Nanobody design against a Pseudoalteromonas transglycosylase SLT domain-containing protein

Target sequence: MKMLIHILLLKLSFSSVANDQVLKFVEDNCSTNSVDTLLVVKIITHESKAYYKGKPQPWPWTLNVNGKGYWFDSYQEALIKANSALKNKVSKLGIGLGQIEWKFHKHRFDGGLAQALKPKENIKVVCSILNEGRKAGIENSFELAAYYHRPIRDQIAFDYAEKVFK

Starting nanobody, numbered sequentially along the chain: QVQLVESGGGLVQPGGSLRLSCAASGFTFGSVIMGWYRQAPGKQRELVARFDSGGSTNYADSVKGRFTISGDNAKNTVYLQMNSLKPEDTAVYYCNALLPPRSSSGDAADYWGQGTQVTVSS

Predicted complex (target, then binder):
């Protein structure tokens, strides 16, 4: 009984520590006051969702390759897969915590895929994208989540925002 | 709703110049990739000039050195400066707006203007 409780607490502590690192990077790297860090956490949780005990968690080593999700144990494994996907000229490549679409946003990463997969650098770009929405006059977090998905205020964007806030 | 309105077309002699404008509304400027296409009678619509996602410009080989695409963020407007016009440039010119997804879960969206006629005739 004691051993099972300690093992469970260690697993929860490890998962909590991983989440705290991501949350800390969000706090440290969304340096503008215009973007709510809770919104960023909700977006990266929804986009990169790795399930642990039936609960979605943000996961930095996440790729989407042509609609198929991949969750890796390490940065290097994810980077190898991402480079292979780019070499094979796949049409959709979602990178890391924010699942940033490589084809349209690669110009945001001077250091290429290696930079984009680093959790700090990925979060910086998620926050930059949301700040662009704030500068465009989008004030509330629900609409800013919709903006993150697509630049048009339609039911597709609002359906996404509902999932982010679910 | 997204709207694109082209203007600046007309009749011009060979060697002349025209400046096309596209007024865009209904989306956040700066997150949209703008371009110009054209369609001559009986032909398929073809690329003339467009920005890429990083803001660099791309031109069809047939217009390089003669045409220049530019944008004005303050007016939500994209321009096509057409110099040294040739009869082969005669077409309806269309403004295009590509709205890229930000996450891989989204889809791109395309929007087109109604077109403006350019006629180059001696």
């Amino acid at each position: 009984m004691k051993m099972l409780i300690h093992i469970l607490l260690l697993k929860l502590s490890f998962s909590s520590v991983a989440n705290d690192q991501v949350l800390k990077f969000v706090e440290d790297n969304c340096s503008t006051n215009s973007v709510d860090t809770l919104l960023v956490v909700k977006i990266i949780t929804h986009e990169s969702k790795a399930y642990y005990k039936g609960k979605p968690q943000p996961w930095p080593w996440t790729l989407n390759v042509n609609g198929k999700g991949y969750w890796f144990d390490s940065y290097q494994e994810a980077l190898i897969k991402a480079n292979s996907a780019l070499k094979n000229k796949v049409s959709k490549l979602g990178i890391g915590l924010g699942q940033i679409e490589w084809k349209f946003h690669k110009h945001r990463f001077d250091g290429g895929l290696a930079q984009a997969l680093k959790p700090k650098e990925n979060i910086k770009v998620v926050c930059s994208i949301l700040n662009e929405g704030r500068k465009a006059g989008i004030e509330n977090s629900f609409e800013l989540a919709a903006y993150y998905h697509r630049p048009i205020r339609d039911q597709i964007a609002f359906d996404y925002a509902e999932k982010v806030f679910k | 709703q997204v709207q694109l309105v082209e203007s600046g077309g007309g009749l011009v002699q060979p060697g002349g110049s025209l400046r096309l404008s596209c007024a865009a509304s209904g989306f956040t400027f700066g997150s949209v990739i703008m371009g110009w296409y054209r369609q001559a009678p009986g032909k398929q619509r073809e690329l003339v000039a467009r920005f890429d996602s990083g803001g660099s410009t791309n031109y069809a080989d047939s217009v390089k050195g003669r045409f220049t695409i530019s944008g004005d963020n303050a007016k939500n407007t994209v321009y096509l400066q057409m110099n040294s016009l040739k009869p082969e440039d005669t077409a309806v010119y269309y403004c295009n707006a590509l709205l890229p997804p930000r996450s891989s879960s989204g889809d791109a969206a395309d929007y087109w203007g109604q077109g403006t006629q350019v006629t180059v005739s001696s």

All structures and outcomes here are computed predictions, not laboratory measurements.

The first design puts threonine in place of the binder's Ile33, which rests against target Phe104, and serine in place of Gly106, whose backbone hydrogen-bonds to target Lys92. With these replacements, predicted binding comes out weaker than for the starting sequence, which remains the parent. No reliable bound arrangement emerges. Lost hydrophobic contact or a less flexible CDR3 could be responsible.

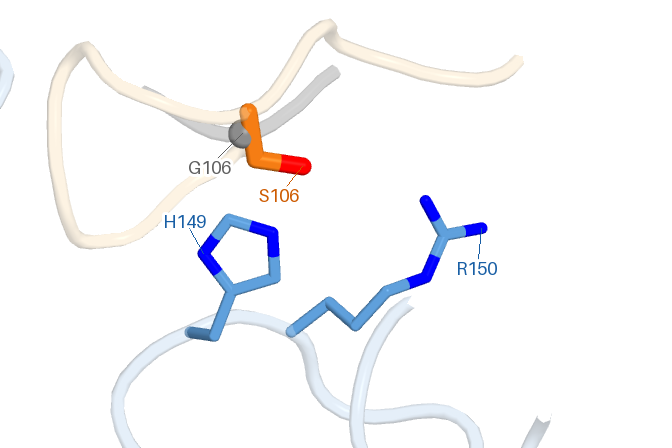
Serine in place of Gly106 near target His149 and Arg150, with the old side chain gray, the new one orange and target residues blue. Throughout, dashed lines are the polar contacts of just the one model drawn; the discussion ignores those that don't recur across predictions.

The second design has serine in place of Arg102 and alanine in place of Ser104, both in CDR3. Arg102 pairs its backbone with target Glu101 and touches His105, Ile129, Tyr147, Tyr148 and Pro151; Ser104 meets target Asn64 and pairs with the Gln99 backbone. Relative to the parent sequence, the pair strengthens the predicted association, and both are carried forward. Ser102 gives up some contacts but gains hydrogen bonds to the target's Tyr148 backbone, while the Ala104 backbone adds one to target Lys92. The loop may seat more closely, though neither replacement can be credited alone.

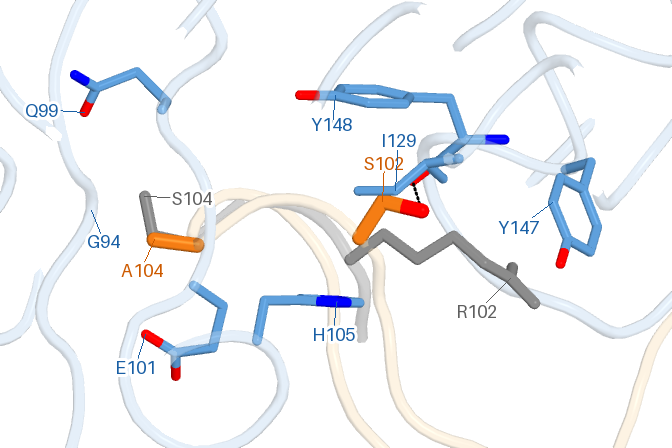
Serine at 102 and alanine at 104, with target Gln99, Glu101 and Tyr148.

Next come glutamate in place of Ser102, which bonds to target Glu101 and Tyr148, and glycine in place of Ala104, which lies against target Asn64. For predicted binding, the combination is severely detrimental and is dropped. The model cannot place the binder with confidence. A buried charge or a floppier loop might explain this.

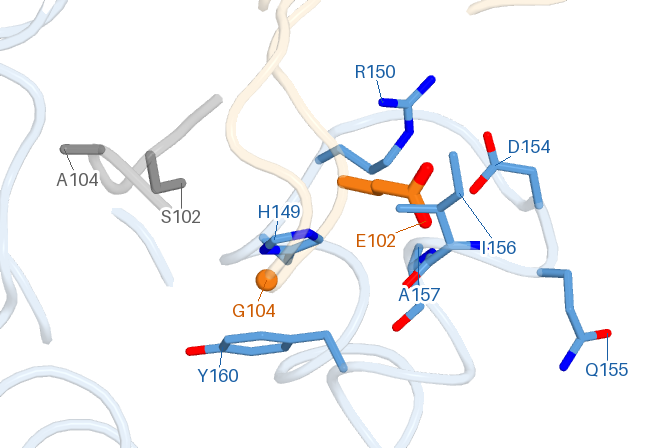
Glutamate at 102 and glycine at 104, laid onto the earlier pose, with target His149, Arg150 and Tyr160.

Another design has alanine in place of CDR2's Ser53, which touches target Phe104 and hydrogen-bonds to its backbone and to His107. The prediction is probably indistinguishable from that for the parent sequence, which stays. Ala53 still meets Phe104, although binder Ala108 no longer does. The lost hydrogen bonds apparently contribute little.

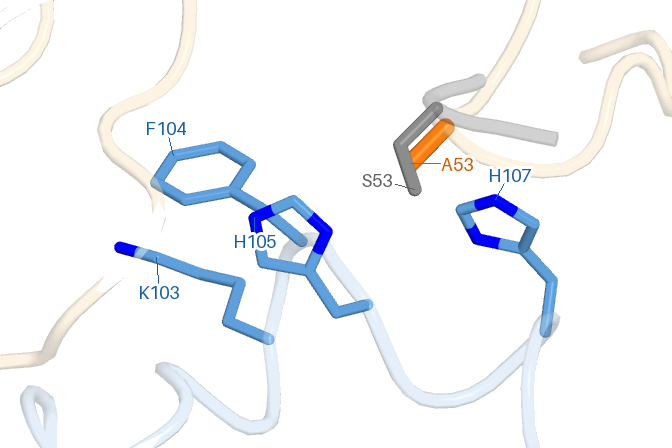
Alanine in place of Ser53, with target Phe104 and His107.

Alanine in place of Ser53 now returns alongside isoleucine in place of CDR1's Thr28, which in this parent lies against target Arg153. The modeled complex suggests tighter binding, and both replacements are kept. Since Ala53 alone was neutral, Ile28 is the likelier cause. It only grazes target Pro151 and Arg153, however, so its contacts do not explain the gain.

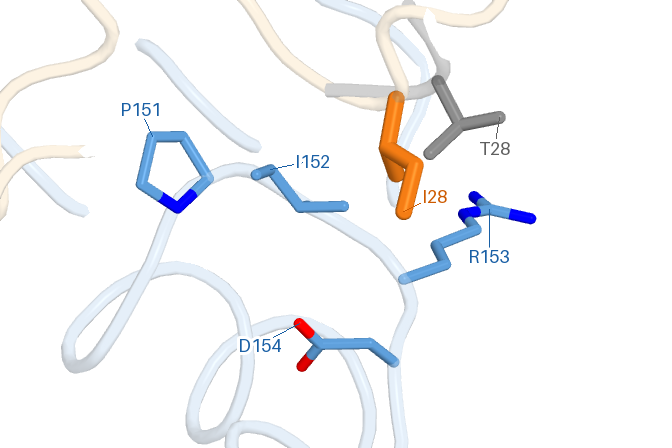
Isoleucine in place of Thr28, with target Pro151 and Arg153.

The following design puts proline in place of Ala108, a CDR3 residue touching target Phe104. Predicted affinity is roughly preserved, and the parent sequence is unchanged. Proline makes the same contact, suggesting that the loop accommodates its ring without benefiting.

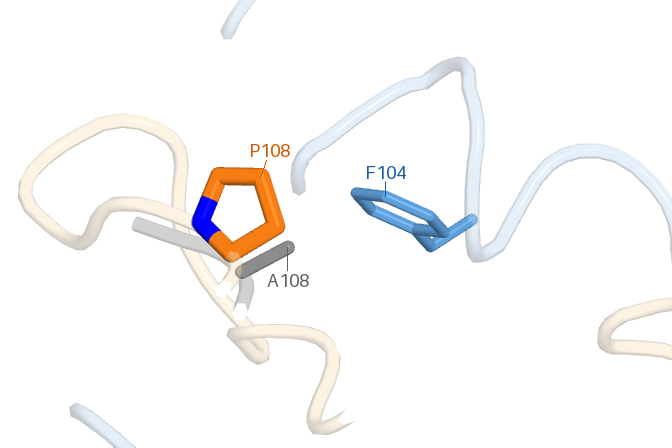
Proline in place of Ala108, with target Phe104.

Proline is also tried in place of Leu98, which meets target Phe104 from the base of CDR3. With it, predicted binding comes out far weaker, and leucine stays. No dependable pose is found. Proline lacks both leucine's reach and a backbone NH, so it may distort the foot of the loop.

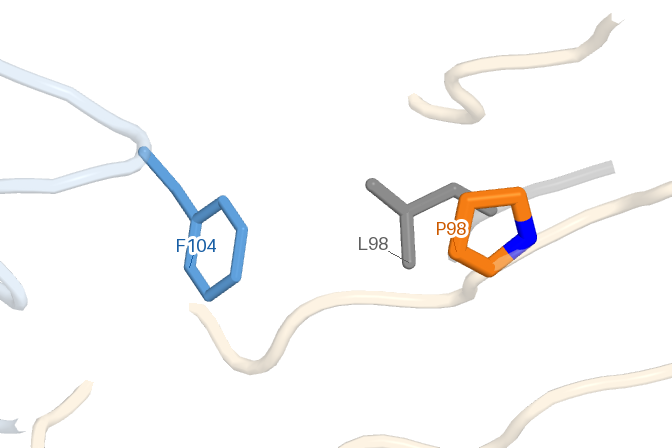
Proline in place of Leu98, with target Phe104.

Now aspartate goes in place of Ser102, which sits against target Ile129 and Tyr148 and pairs with the Glu101 backbone. Relative to the parent sequence, it greatly weakens the predicted association and is discarded. The binding mode becomes uncertain, as in the glutamate design. Since this site takes both arginine and serine, the likely problem is negative charge beside hydrophobic groups and backbone carbonyls.

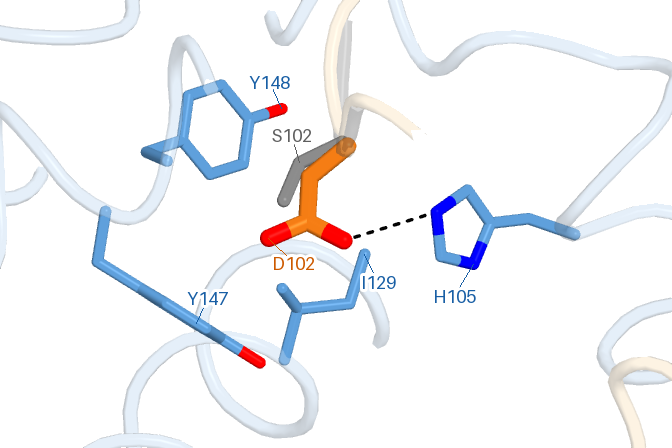
Aspartate in place of Ser102, with target Ile129, Tyr147 and Tyr148.

The next design has threonine in place of Pro101, which touches target Phe104 and accepts a backbone hydrogen bond from His105. As far as predicted binding goes, this is neutral, and proline is retained. The hydrogen bond survives but the Phe104 contact goes, while binder Phe27 and Phe29 gain backbone bonds to target Arg153 and Pro151, respectively. These changes may offset each other.

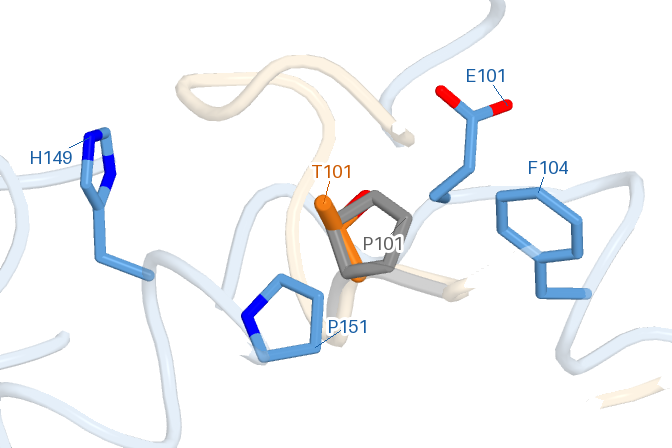
Threonine in place of Pro101, with target Phe104 and Pro151.

Tyrosine then goes in place of CDR1's Phe29, which has no consistent target contact in the parent sequence. Predicted binding is probably no different, and the replacement is not adopted. Yet Tyr29 lies against target Ile138, Tyr147, Pro151, Ile152 and Arg153. Added contacts evidently do not guarantee a better prediction.

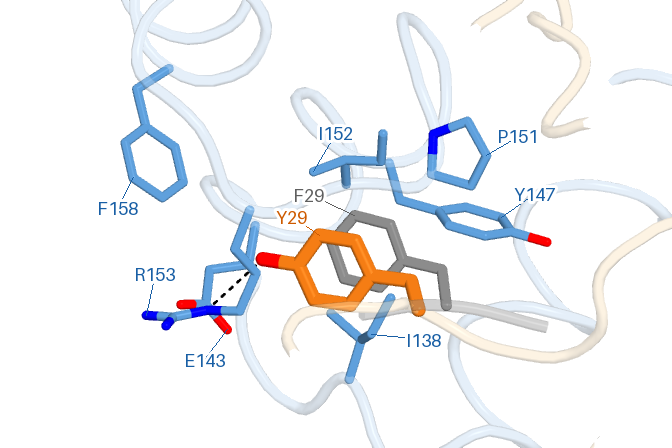
Tyrosine in place of Phe29, with target Ile138, Tyr147 and Pro151.

Another design puts phenylalanine in place of Leu98, next to target Phe104. The modeled complex suggests looser binding, so leucine remains. The rings do meet, but binder Gly106 and Asp107 lose their hydrogen bond and salt bridge to target Lys92, and Ala108 leaves Phe104. The bulkier side chain probably displaces the far side of CDR3.

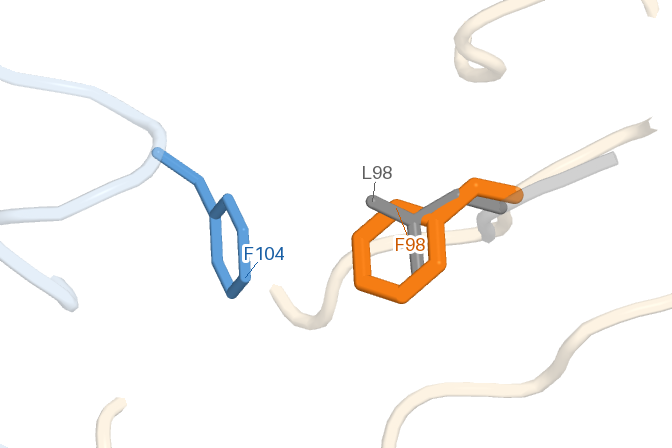
Phenylalanine in place of Leu98, with target Phe104.

Next are glycine in place of Ile28, which brushes target Pro151 and Arg153, and alanine in place of Gly54, which brushes target His107. Where both are made, predicted affinity slips, and neither is kept. Ala54 contacts His107 more fully, while Gly28 scarcely reaches target Ala136. Losing the hydrophobic side chain at 28 is a plausible cause, but crowding at 54 cannot be excluded.

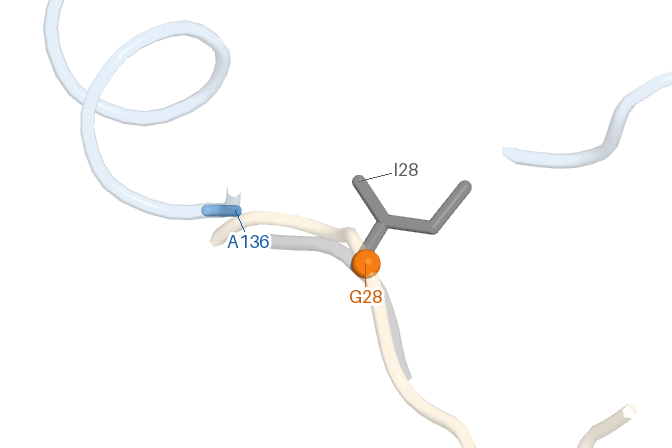
Glycine in place of Ile28, with the old binder laid onto the new pose, near target Ala136.

Methionine is now tried in place of Ala104, which lies against target Asn64 while its backbone bonds to Lys92 and Gln99. With methionine, predicted binding comes out much weaker, and alanine stays. No convincing complex is modeled. A backbone held this close to the target probably leaves no room for a long side chain.

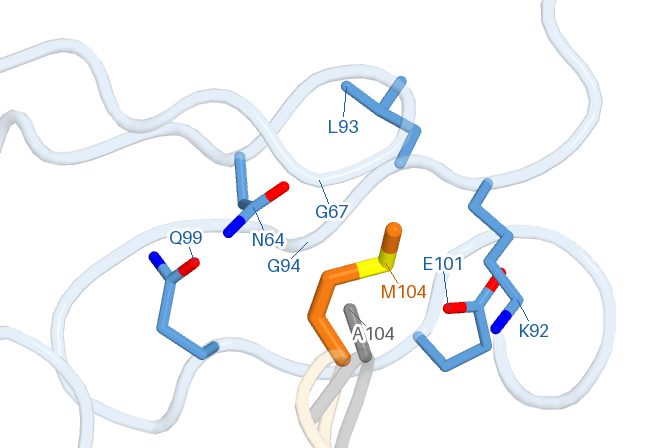
Methionine in place of Ala104, with target Asn64, Lys92 and Gln99.

The following design has alanine in place of Val32, a CDR1 residue without lasting target contact. Relative to the parent sequence, it strengthens the predicted association and is carried forward. Ala32 makes no stable contact either, so any effect is presumably indirect, perhaps through the shape of CDR1.

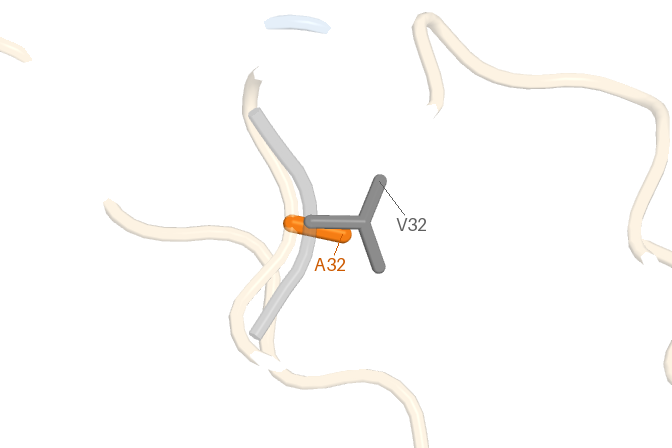
Alanine in place of Val32, with no target residue close enough to be drawn.

Phenylalanine then goes in place of Ile28, which in the new parent rests on target Ala136, Ile138 and Tyr147. For predicted binding this is beneficial, and it is kept. Phe28 preserves those contacts, extends to target Pro151, Ile152 and Arg153, and pairs its backbone with Pro151; binder Phe27 also meets target Ile152. The broad ring probably covers this largely hydrophobic patch better.

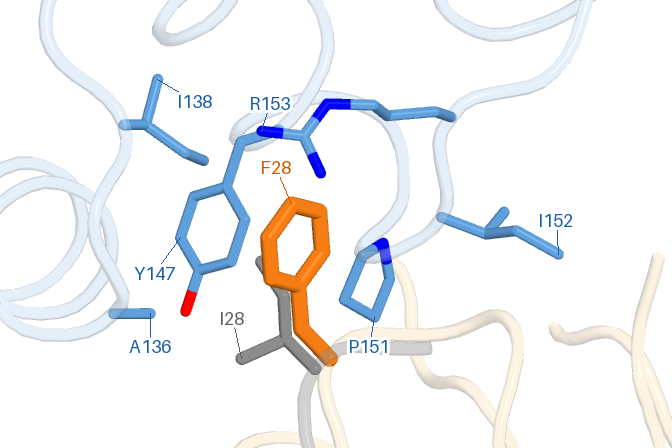
Phenylalanine in place of Ile28, with target Ile138, Tyr147 and Pro151.

A further design puts tryptophan in place of Phe27, which touches target Ile152, and glutamate in place of Leu98, which touches target Phe104. Binding is predicted to be far looser, and both are dropped. Trp27 shifts to target Arg153, and Glu98 forms a salt bridge with target Lys103 while still meeting Phe104. Binder Phe29 moves onto the Ile138 patch, while Ser31 and Leu99 lose target Pro151. Either the CDR1 rearrangement or the charge beside Phe104 could be responsible.

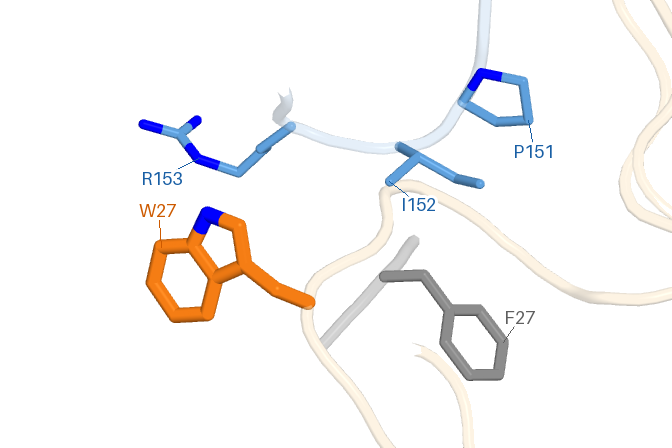
Tryptophan in place of Phe27, with target Pro151, Ile152 and Arg153.

The best design overall carries Phe28, Ala32, Ala53, Ser102 and Ala104, and is predicted to bind far better than the starting nanobody.

Its sequence is: QVQLVESGGGLVQPGGSLRLSCAASGFFFGSAIMGWYRQAPGKQRELVARFDAGGSTNYADSVKGRFTISGDNAKNTVYLQMNSLKPEDTAVYYCNALLPPSSASGDAADYWGQGTQVTVSS

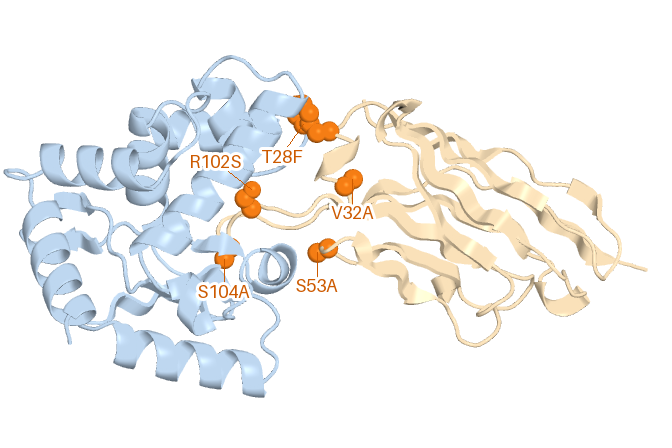
The final complex, with the target pale blue, the binder pale orange and side chains that differ from the start as orange spheres.

Against this target, the predictions favor a CDR3 with small, uncharged residues at 102 and 104, letting its backbone pair with target Gln99, Glu101 and Tyr148. In the modeled interface, binder Ser103 and Ser105 hydrogen-bond to target Glu47, and Gly106 and Asp107 hold target Lys92. Target Phe104 is surrounded by nonpolar binder residues, including Ile33, Leu98 and Pro100, with leucine preferred among those tried at 98. In CDR1, the predictions favor an aromatic ring at 28, against target Ile138, Tyr147 and Pro151, and alanine over valine at 32. Binder positions 29, 53, 101 and 108 tolerate the alternatives tried. The predictions advise against negative charge at 102, a long side chain at 104, and proline or phenylalanine at 98.